# Side-chain swaps in an antibody Fv against a Dehalococcoidia restriction endonuclease domain

A tryptophan on a strand of the target lies among residues from both chains of the starting antibody Fv. The target is a restriction endonuclease domain-containing protein from a Dehalococcoidia bacterium, and the site also includes four arginines, three on strands and one in a helix.

Target sequence: MPVKELRDQRHTGTVAEIAQSRFPYPSEDHPELETLLNDPEPSMSVGEWEGEPLYPDIVVVRRPGQWLEFMAQVETADTMTDEQAEKKWLPFSKMGELLLYVPAGQVQQAKRLCRKHGINYKGIRTWRYRPVWGLTIAEA

Starting Fv: VH: EVTLKESGPALVKPTQTLTLTCTFSGFSLSSDDFAAGWIRQPPGKALEWLANIEYNDDTDYNPSLKNRLTISKDTSKNQVVLTMTNMDPVDTATYYCARITPTLKMVWGQGTMVTVSS VL: DIQMTQSPSSLSASVGDRVTITCLASEDIHKKLAWYQQKPGKAPKLLIYAATSLESGVPSRFSGSGSGTDYTLTISSLQPEDFATYYCQQTNIIPWTFGGGTKVEIK

A model of the two together, with the target as the first chain:
Amino acid sequence: MPVKELRDQRHTGTVAEIAQSRFPYPSEDHPELETLLNDPEPSMSVGEWEGEPLYPDIVVVRRPGQWLEFMAQVETADTMTDEQAEKKWLPFSKMGELLLYVPAGQVQQAKRLCRKHGINYKGIRTWRYRPVWGLTIAEA
Amino acid sequence: EVTLKESGPALVKPTQTLTLTCTFSGFSLSSDDFAAGWIRQPPGKALEWLANIEYNDDTDYNPSLKNRLTISKDTSKNQVVLTMTNMDPVDTATYYCARITPTLKMVWGQGTMVTVSS
Amino acid sequence: DIQMTQSPSSLSASVGDRVTITCLASEDIHKKLAWYQQKPGKAPKLLIYAATSLESGVPSRFSGSGSGTDYTLTISSLQPEDFATYYCQQTNIIPWTFGGGTKVEIK
């Protein structure tokens, strides 16, 4: 599946870059926080849904311990679907505060999916790679 | 040396469309590191970012002014153009164009004052 | 939107004084912050980019510091040409936003 494998690699790269640029924890200002990634490999479950563990792409916890601060989920154009919203966003939103990072131009689709499936989110932001500036994040 | 000059009407009536032009000298709008933007400043008030454009016509707009702004460029004239619809007296401001570098530095033109009144 | 709270809104100082201007972001902006100087009737001029980097041609009495949400512009010894309004700007998240400005006046 060369096309799917390329999309998975882009997703993993985008998750890492968003985490590094937006959630670089622990930091000088937030030595008590830690950012954990669940892509490419699961590392930190935030709970269970219908017997299955939940792995948001980005998980921020408070130390000492593993107190969930918030979660961030990064989508690509091909994952902006009812299945993704129903099987991932909805369960994640029940575990804590969920931030959605969606591709530029997908805000209305993200909002429609959240309304349709009854998903409460903390916020929606867009991402895109710009020729001059690289990864750019915008408020929805 | 790179220079930028804004041009356009000094007076616009409410509901009219404002068109501002920024002319670049000493820098090509076809360069793969070209980016430009527009910022405004009402008299005695803070600066407000409006829009950006890059060499490949990628754009961003301030969502508070959604559907009122269009930014474009004419590479043959070395110009960046801002269009703002449905002008209102609250839009009275000095309008600046700026070159925006890859490190997100802004190099500003002199600005042009636009007054919106009947 | 990221709100940039700049303080003080104005200050009076004498030539030779050390001046400190602060900018507080409503969330972490990861040092994606610039400082601009604006004199009456003129366009803003870049002083500091990337929170701490001095723009070429800007006197070394200007310095920037900070990280996370808290940022500072310092003028170590105020000169007559430094009486102006100063603005911070974040470029971490669109829309890019400016502080409200700090007017530095002669005492």
């Amino acid at each position: 599946m060369p096309v799917k494998e390329l999309r998975d690699q882009r997703h993993t790269g985008t998750v890492a870059e968003i985490a590094q640029s937006r959630f670089p924890y622990p930091s000088e200002d937030h030595p008590e926080l830690e950012t954990l990634l669940n892509d490419p490999e699961p590392s930190m479950s935030v709970g269970e849904w219908e017997g299955e563990p939940l792995y948001p792409d980005i998980v921020v916890v408070r130390r000492p311990g593993q107190w969930l601060e918030f979660m961030a989920q990064v989508e690509t154009a091909d994952t902006m679907t009812d299945e993704q919203a129903e099987k991932k966003w909805l369960p994640f939103s029940k575990m804590g505060e969920l931030l959605l990072y969606v591709p530029a131009g997908q805000v209305q689709q993200a909002k429609r999916l959240c309304r349709k499936h009854g998903i409460n989110y903390k916020g929606i932001r867009t991402w895109r790679y710009r020729p001059v500036w690289g990864l750019t994040i915008a408020e929805a | 040396e790179v220079t930028l000059k804004e041009s356009g009407p000094a007076l616009v009536k409410p509901t009219q469309t404002l068109t501002l032009t920024c002319t670049f000298s000493g820098f090509s709008l076809s360069s793969d590191d070209f980016a430009a933007g527009w910022i405004r400043q009402p008299p005695g008030k803070a600066l407000e970012w409006l829009a950006n454009i890059e060499y490949n016509d990628d754009t961003d707009y301030n969502p508070s002014l959604k559907n009122r702004l269009t930014i474009s460029k004419d590479t043959s004239k070395n110009q960046v153009v801002l269009t703002m619809t449905n002008m209102d007296p609250v839009d009275t401001a000095t309008y600046y164009c700026a070159r925006i570098t890859p490190t997100l530095k802004m190099v500003w033109g002199q600005g042009t004052m636009v007054t919106v009144s009947s | 939107d990221i709100q940039m709270t700049q303080s003080p809104s104005s200050l009076s100082a004498s030539v030779g004084d050390r001046v400190t201007i602060t900018c507080l972001a409503s969330e972490d902006i990861h040092k994606k912050l610039a400082w601009y100087q604006q004199k009456p009737g003129k366009a803003p001029k870049l002083l500091i980019y990337a929170a701490t980097s001095l723009e070429s041609g800007v006197p070394s009495r200007f310095s920037g510091s900070g990280s996370g949400t808290d940022y500072t512009l310092t003028i170590s010894s105020l000169q007559p040409e430094d009486f102006a309004t100063y603005y911070c700007q974040q470029t971490n998240i669109i829309p890019w936003t400016f502080g409200g400005g700090t007017k530095v006046e002669i005492k």

All structures and effects on binding are computed, reflecting a prediction model's assessment of the interface rather than any measurement. Residues are numbered sequentially along each chain. Each variant is compared with the incumbent, the best design up to that point.

## 1. Heavy-chain Leu104Met

Heavy-chain Leu104, in CDR-H3, rests against target Trp133. With methionine in its place, the modelled interface is essentially unchanged, and the starting design remains the incumbent. Methionine meets the same tryptophan, so either hydrophobic side chain appears adequate.

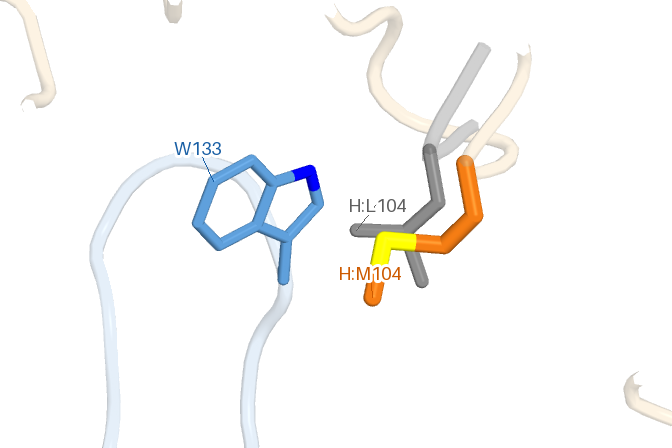
Heavy-chain Leu104Met beside target Trp133, with the old side chain in gray, the new one in orange and the target in blue. Dashes in these pictures mark polar contacts in a single prediction; only those that persist from model to model count as bonds in the text.

## 2. Heavy-chain Glu54Phe

In CDR-H2, heavy-chain Glu54 lies against target Arg130, Val132 and Trp133, forming a salt bridge to the arginine and a hydrogen bond to the valine backbone. The swap to phenylalanine improves the modelled interface, and this variant becomes the incumbent.

Phe54 gives up both polar bonds but still packs against Arg130 and Trp133. Heavy-chain Asp32 and Pro102 gain contacts with the tryptophan, while heavy-chain Asn52 and Tyr55 lose theirs on this patch. An aromatic ring probably suits the flat surfaces of arginine and tryptophan, although the surrounding shifts may contribute.

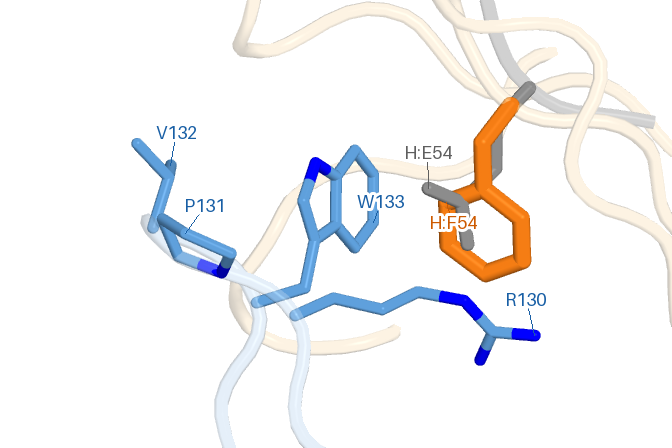
Heavy-chain Glu54Phe with target Arg130, Pro131, Val132 and Trp133.

## 3. Light-chain Asn92Asp

Light-chain Asn92, in CDR-L3, hydrogen-bonds to Arg22 in the target helix. When it becomes aspartate, the modelled interface improves, and the swap is carried forward. Asp92 forms a salt bridge with Arg22, while light-chain Ile94 loses contact with target Thr136. Because asparagine and aspartate are nearly identical in shape, the added negative charge is the likely benefit.

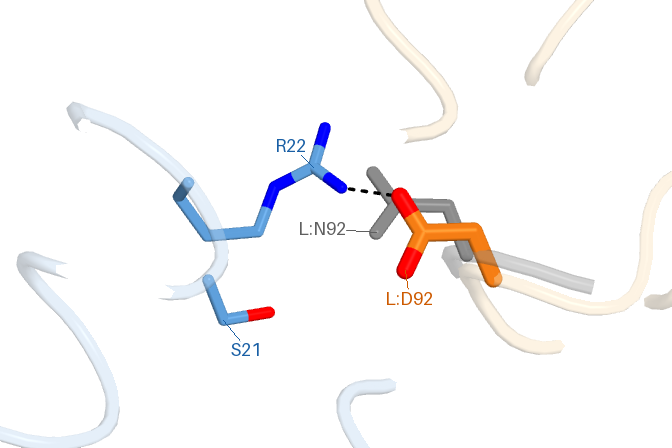
Light-chain Asn92Asp with target Ser21 and Arg22.

## 4. Heavy-chain Asp33Glu

Heavy-chain Asp33, in CDR-H1, only grazes target Trp133. Lengthening it to glutamate leaves the modelled interface much as it was, so the incumbent stands. Glu33 makes only marginal contact with target Val132 and Trp133, and neither offers the acid a charged partner.

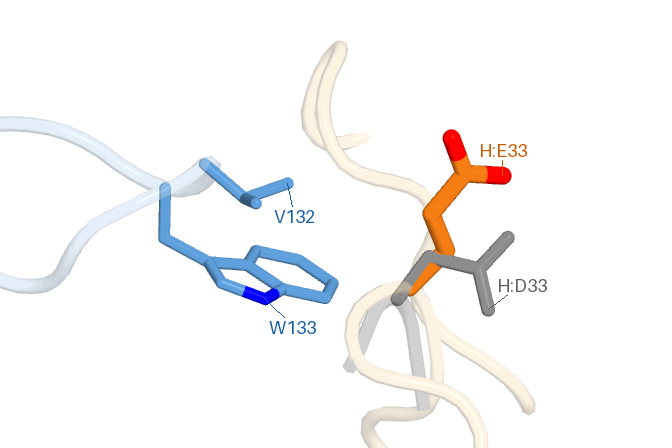
Heavy-chain Asp33Glu with target Val132 and Trp133.

## 5. Light-chain Glu27Gln

Light-chain Glu27, in CDR-L1, forms salt bridges with target Arg22 and Arg125 but also sits near the like charge of target Glu139. With neutral glutamine, the modelled interface deteriorates, and the swap is dropped.

Gln27 hydrogen-bonds to Arg125 and Glu139, but both salt bridges disappear, as do contacts made by light-chain Asp28 and Pro95. Attraction to the arginines seems to outweigh any repulsion from Glu139.

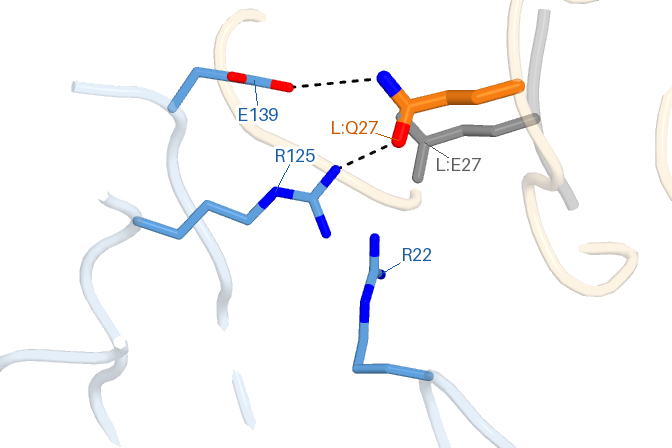
Light-chain Glu27Gln with target Arg22, Arg125 and Glu139.

## 6. Light-chain Ile94Leu

In CDR-L3, light-chain Ile94 touches target Ala138 and pairs its backbone with those of target Ile137 and Glu139. The modelled interface improves on the swap to leucine, which joins the incumbent.

Leu94 keeps these interactions and restores contact with target Thr136, though a backbone hydrogen bond from light-chain Asp28 to target Arg22 is lost. Leucine branches farther from the backbone than isoleucine, which may let it lie more comfortably along the strand.

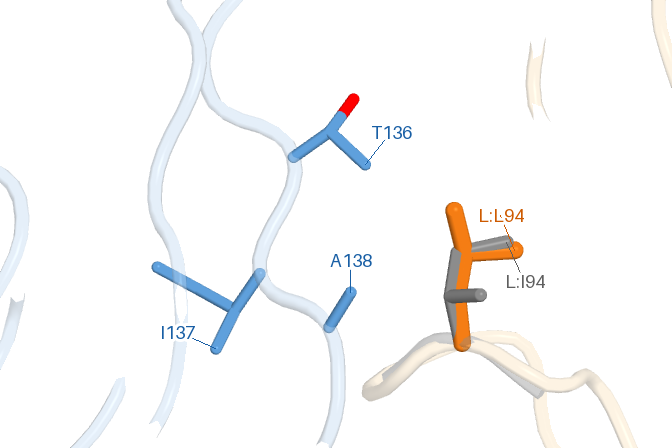
Light-chain Ile94Leu with target Thr136, Ile137 and Ala138.

## 7. Light-chain Glu27Leu

This variant replaces light-chain Glu27, still paired with target Arg22 and Arg125, with a hydrophobic side chain. The modelled interface deteriorates, and glutamate stays. Leu27 scarcely reaches either arginine or target Glu139, and light-chain Ile93 and Pro95 lose packing against Arg125 and Glu139, respectively. Together with the glutamine result, this points to charge as the useful property here.

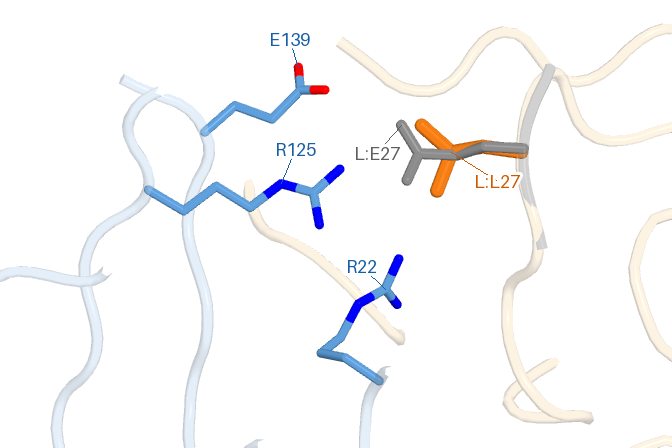
Light-chain Glu27Leu with target Arg22, Arg125 and Glu139.

## 8. Heavy-chain Ala35Gly

Heavy-chain Ala35, in CDR-H1, sits against target Trp133. Removing its methyl group makes no appreciable difference to the modelled interface, and the incumbent is retained. Gly35 hardly meets the tryptophan, but heavy-chain Ile100 now packs against it, possibly compensating.

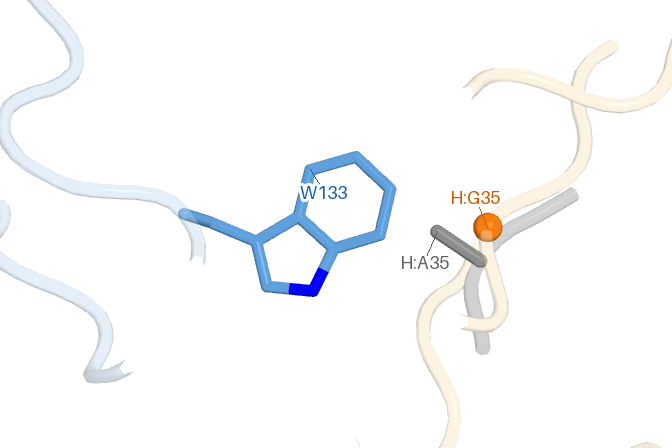
Heavy-chain Ala35Gly with target Trp133.

## 9. Heavy-chain Asp32Ser

Also in CDR-H1, heavy-chain Asp32 contacts target Val132 and uses its backbone to hydrogen-bond to target Trp133. The modelled interface holds steady with serine, which is not adopted. Ser32 loses the valine contact but keeps the backbone bond, suggesting that the side chain contributes little.

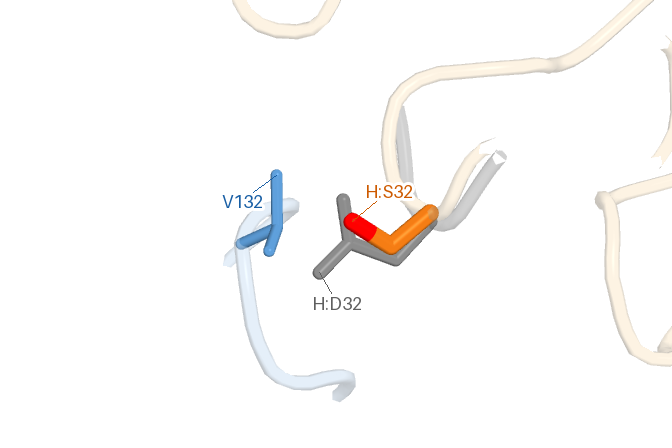
Heavy-chain Asp32Ser with target Val132.

## 10. Light-chain Pro95Tyr

Light-chain Pro95, in CDR-L3, lies against target Glu139. On swapping it for tyrosine, the modelled interface deteriorates, so proline is kept.

Tyr95 finds no consistent partner on the target. Some contacts appear elsewhere, but heavy-chain Asp60 loses its salt bridges to target Arg128 and Arg130, and heavy-chain Thr59 loses its backbone bond to Arg128. Proline may hold CDR-L3 in a shape that lets both chains settle on the site.

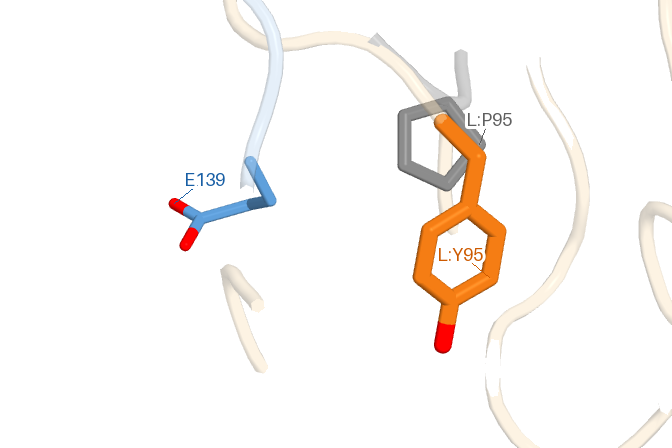
Light-chain Pro95Tyr with target Glu139.

## 11. Light-chain Asp92Leu

Light-chain Asp92, the salt-bridge partner of target Arg22, is swapped for leucine. The modelled interface deteriorates sharply, and the incumbent keeps aspartate. Leu92 still touches the arginine but offers neither aspartate's charge nor asparagine's hydrogen bond. A nonpolar group beside the arginine's charged tip probably accounts for the large penalty.

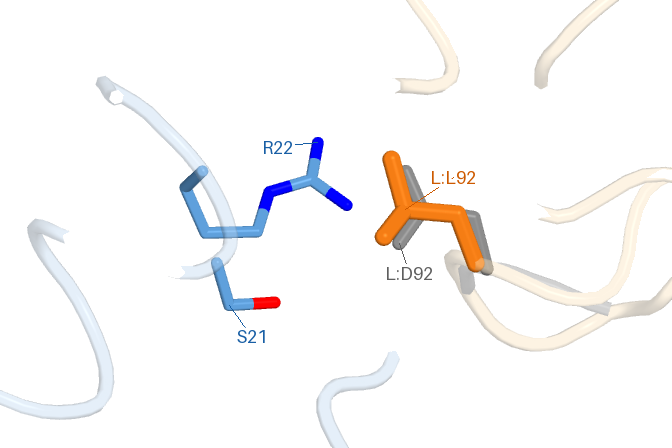
Light-chain Asp92Leu with target Ser21 and Arg22.

## 12. Heavy-chain Phe54Tyr

Heavy-chain Phe54 contacts target Arg130 and Trp133, and tyrosine adds a hydroxyl to its ring. The modelled interface is about the same, leaving phenylalanine in place. Tyr54 preserves the packing and hydrogen-bonds to Arg130, while heavy-chain Asp60 loses its salt bridge to target Arg128. These changes may cancel, or the shared ring may be what matters.

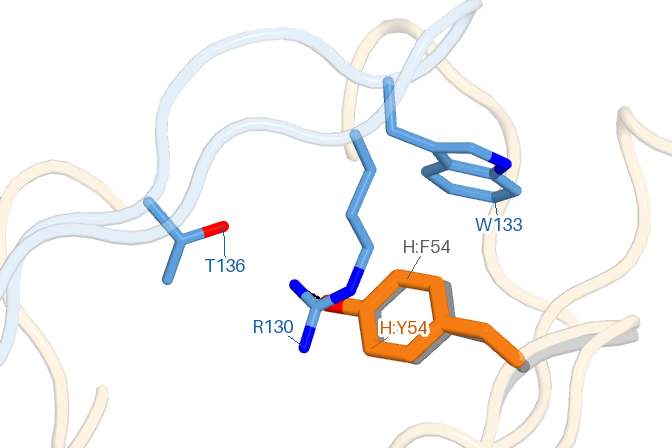
Heavy-chain Phe54Tyr with target Arg130, Trp133 and Thr136.

## 13. Light-chain Asp28Leu

Light-chain Asp28, in CDR-L1, lightly brushes target Arg22, Tyr25 and His30. With leucine here the modelled interface deteriorates, and the variant is set aside.

Leu28 packs against target Pro24 and Tyr25, and its backbone bonds to Arg22. However, light-chain His30 loses its hydrogen bond to the Arg22 backbone, and light-chain framework residues Ser67 and Gly68 lose theirs to target Asp29. The added packing apparently fails to repay these polar losses.

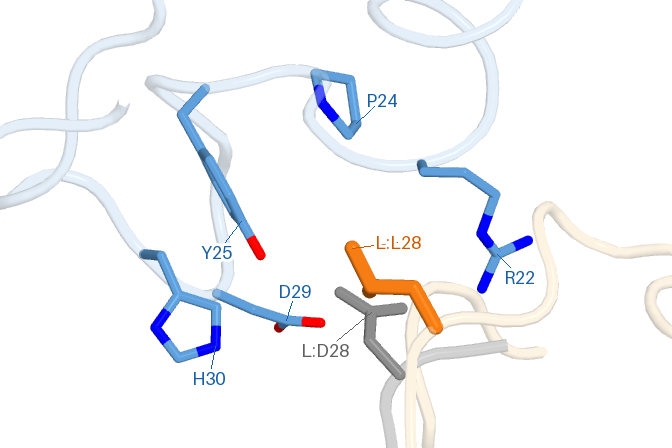
Light-chain Asp28Leu with target Arg22, Pro24, Tyr25, Asp29 and His30.

## 14. Heavy-chain Phe54Met

Flexible methionine replaces the heavy-chain Phe54 ring that lies against target Arg130 and Trp133. The modelled interface deteriorates, and phenylalanine remains.

Met54 reaches only Trp133. Heavy-chain Asn52 and Ile100 gain contact with that tryptophan, while heavy-chain Asp32 and Pro102 lose it. Since phenylalanine and tyrosine fare alike, and glutamate and methionine less well, the preference seems to be for an aromatic ring rather than hydrophobicity alone.

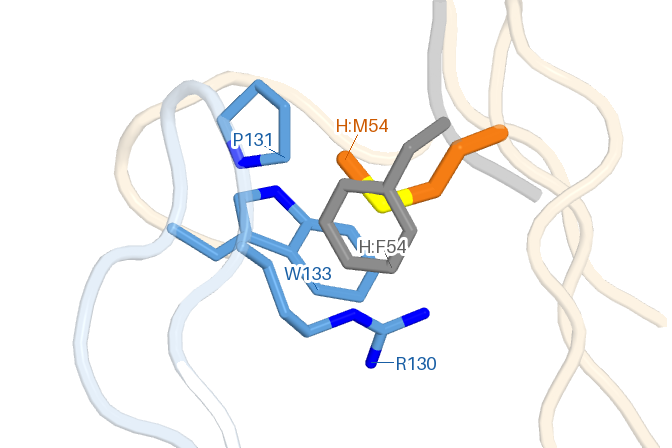
Heavy-chain Phe54Met with target Arg130, Pro131 and Trp133.

## The final design

The best design is heavy-chain Glu54Phe + light-chain Asn92Asp + light-chain Ile94Leu. Its modelled interface improves greatly on that of the starting Fv and is predicted with confidence.

Final Fv: VH: EVTLKESGPALVKPTQTLTLTCTFSGFSLSSDDFAAGWIRQPPGKALEWLANIFYNDDTDYNPSLKNRLTISKDTSKNQVVLTMTNMDPVDTATYYCARITPTLKMVWGQGTMVTVSS VL: DIQMTQSPSSLSASVGDRVTITCLASEDIHKKLAWYQQKPGKAPKLLIYAATSLESGVPSRFSGSGSGTDYTLTISSLQPEDFATYYCQQTDILPWTFGGGTKVEIK

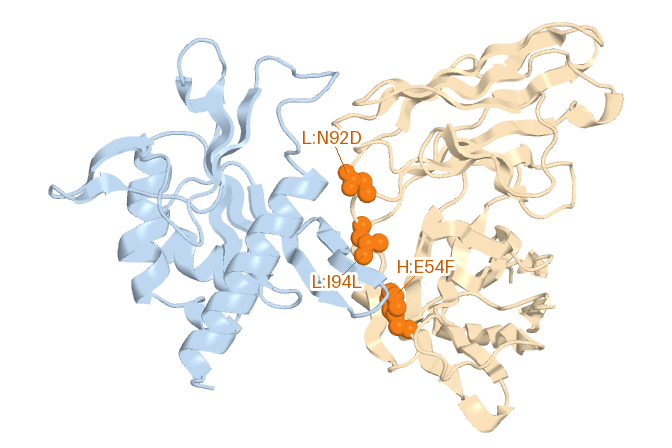
The whole final complex, with the target in pale blue, the Fv in pale orange and the side chains that differ from the start as orange spheres.

## What this target wants from a binder

Around target Arg22 and Arg125, the predictions favor negative charge: light-chain Asp92 pairs with the first and light-chain Glu27 with both. Against target Arg130 and Trp133, they favor phenylalanine or tyrosine at heavy-chain position 54, even over a salt-bridging glutamate. Heavy-chain Asp58 and Asp60 supply acidic partners for Arg130 in the final model, although no variant tests them.

Along the target strand from Thr136 to Glu139, the preferred arrangement is backbone pairing by light-chain Leu94, with proline beside it at position 95. Heavy-chain positions 32, 33, 35 and 104 tolerate the modest swaps tried, without gain.

The predictions argue against neutralizing light-chain position 27 or 92, especially with leucine at 92. They also disfavor removing the ring at heavy-chain position 54, replacing light-chain Pro95 with bulky tyrosine, and adding hydrophobic contact at light-chain position 28 at the expense of nearby hydrogen bonds.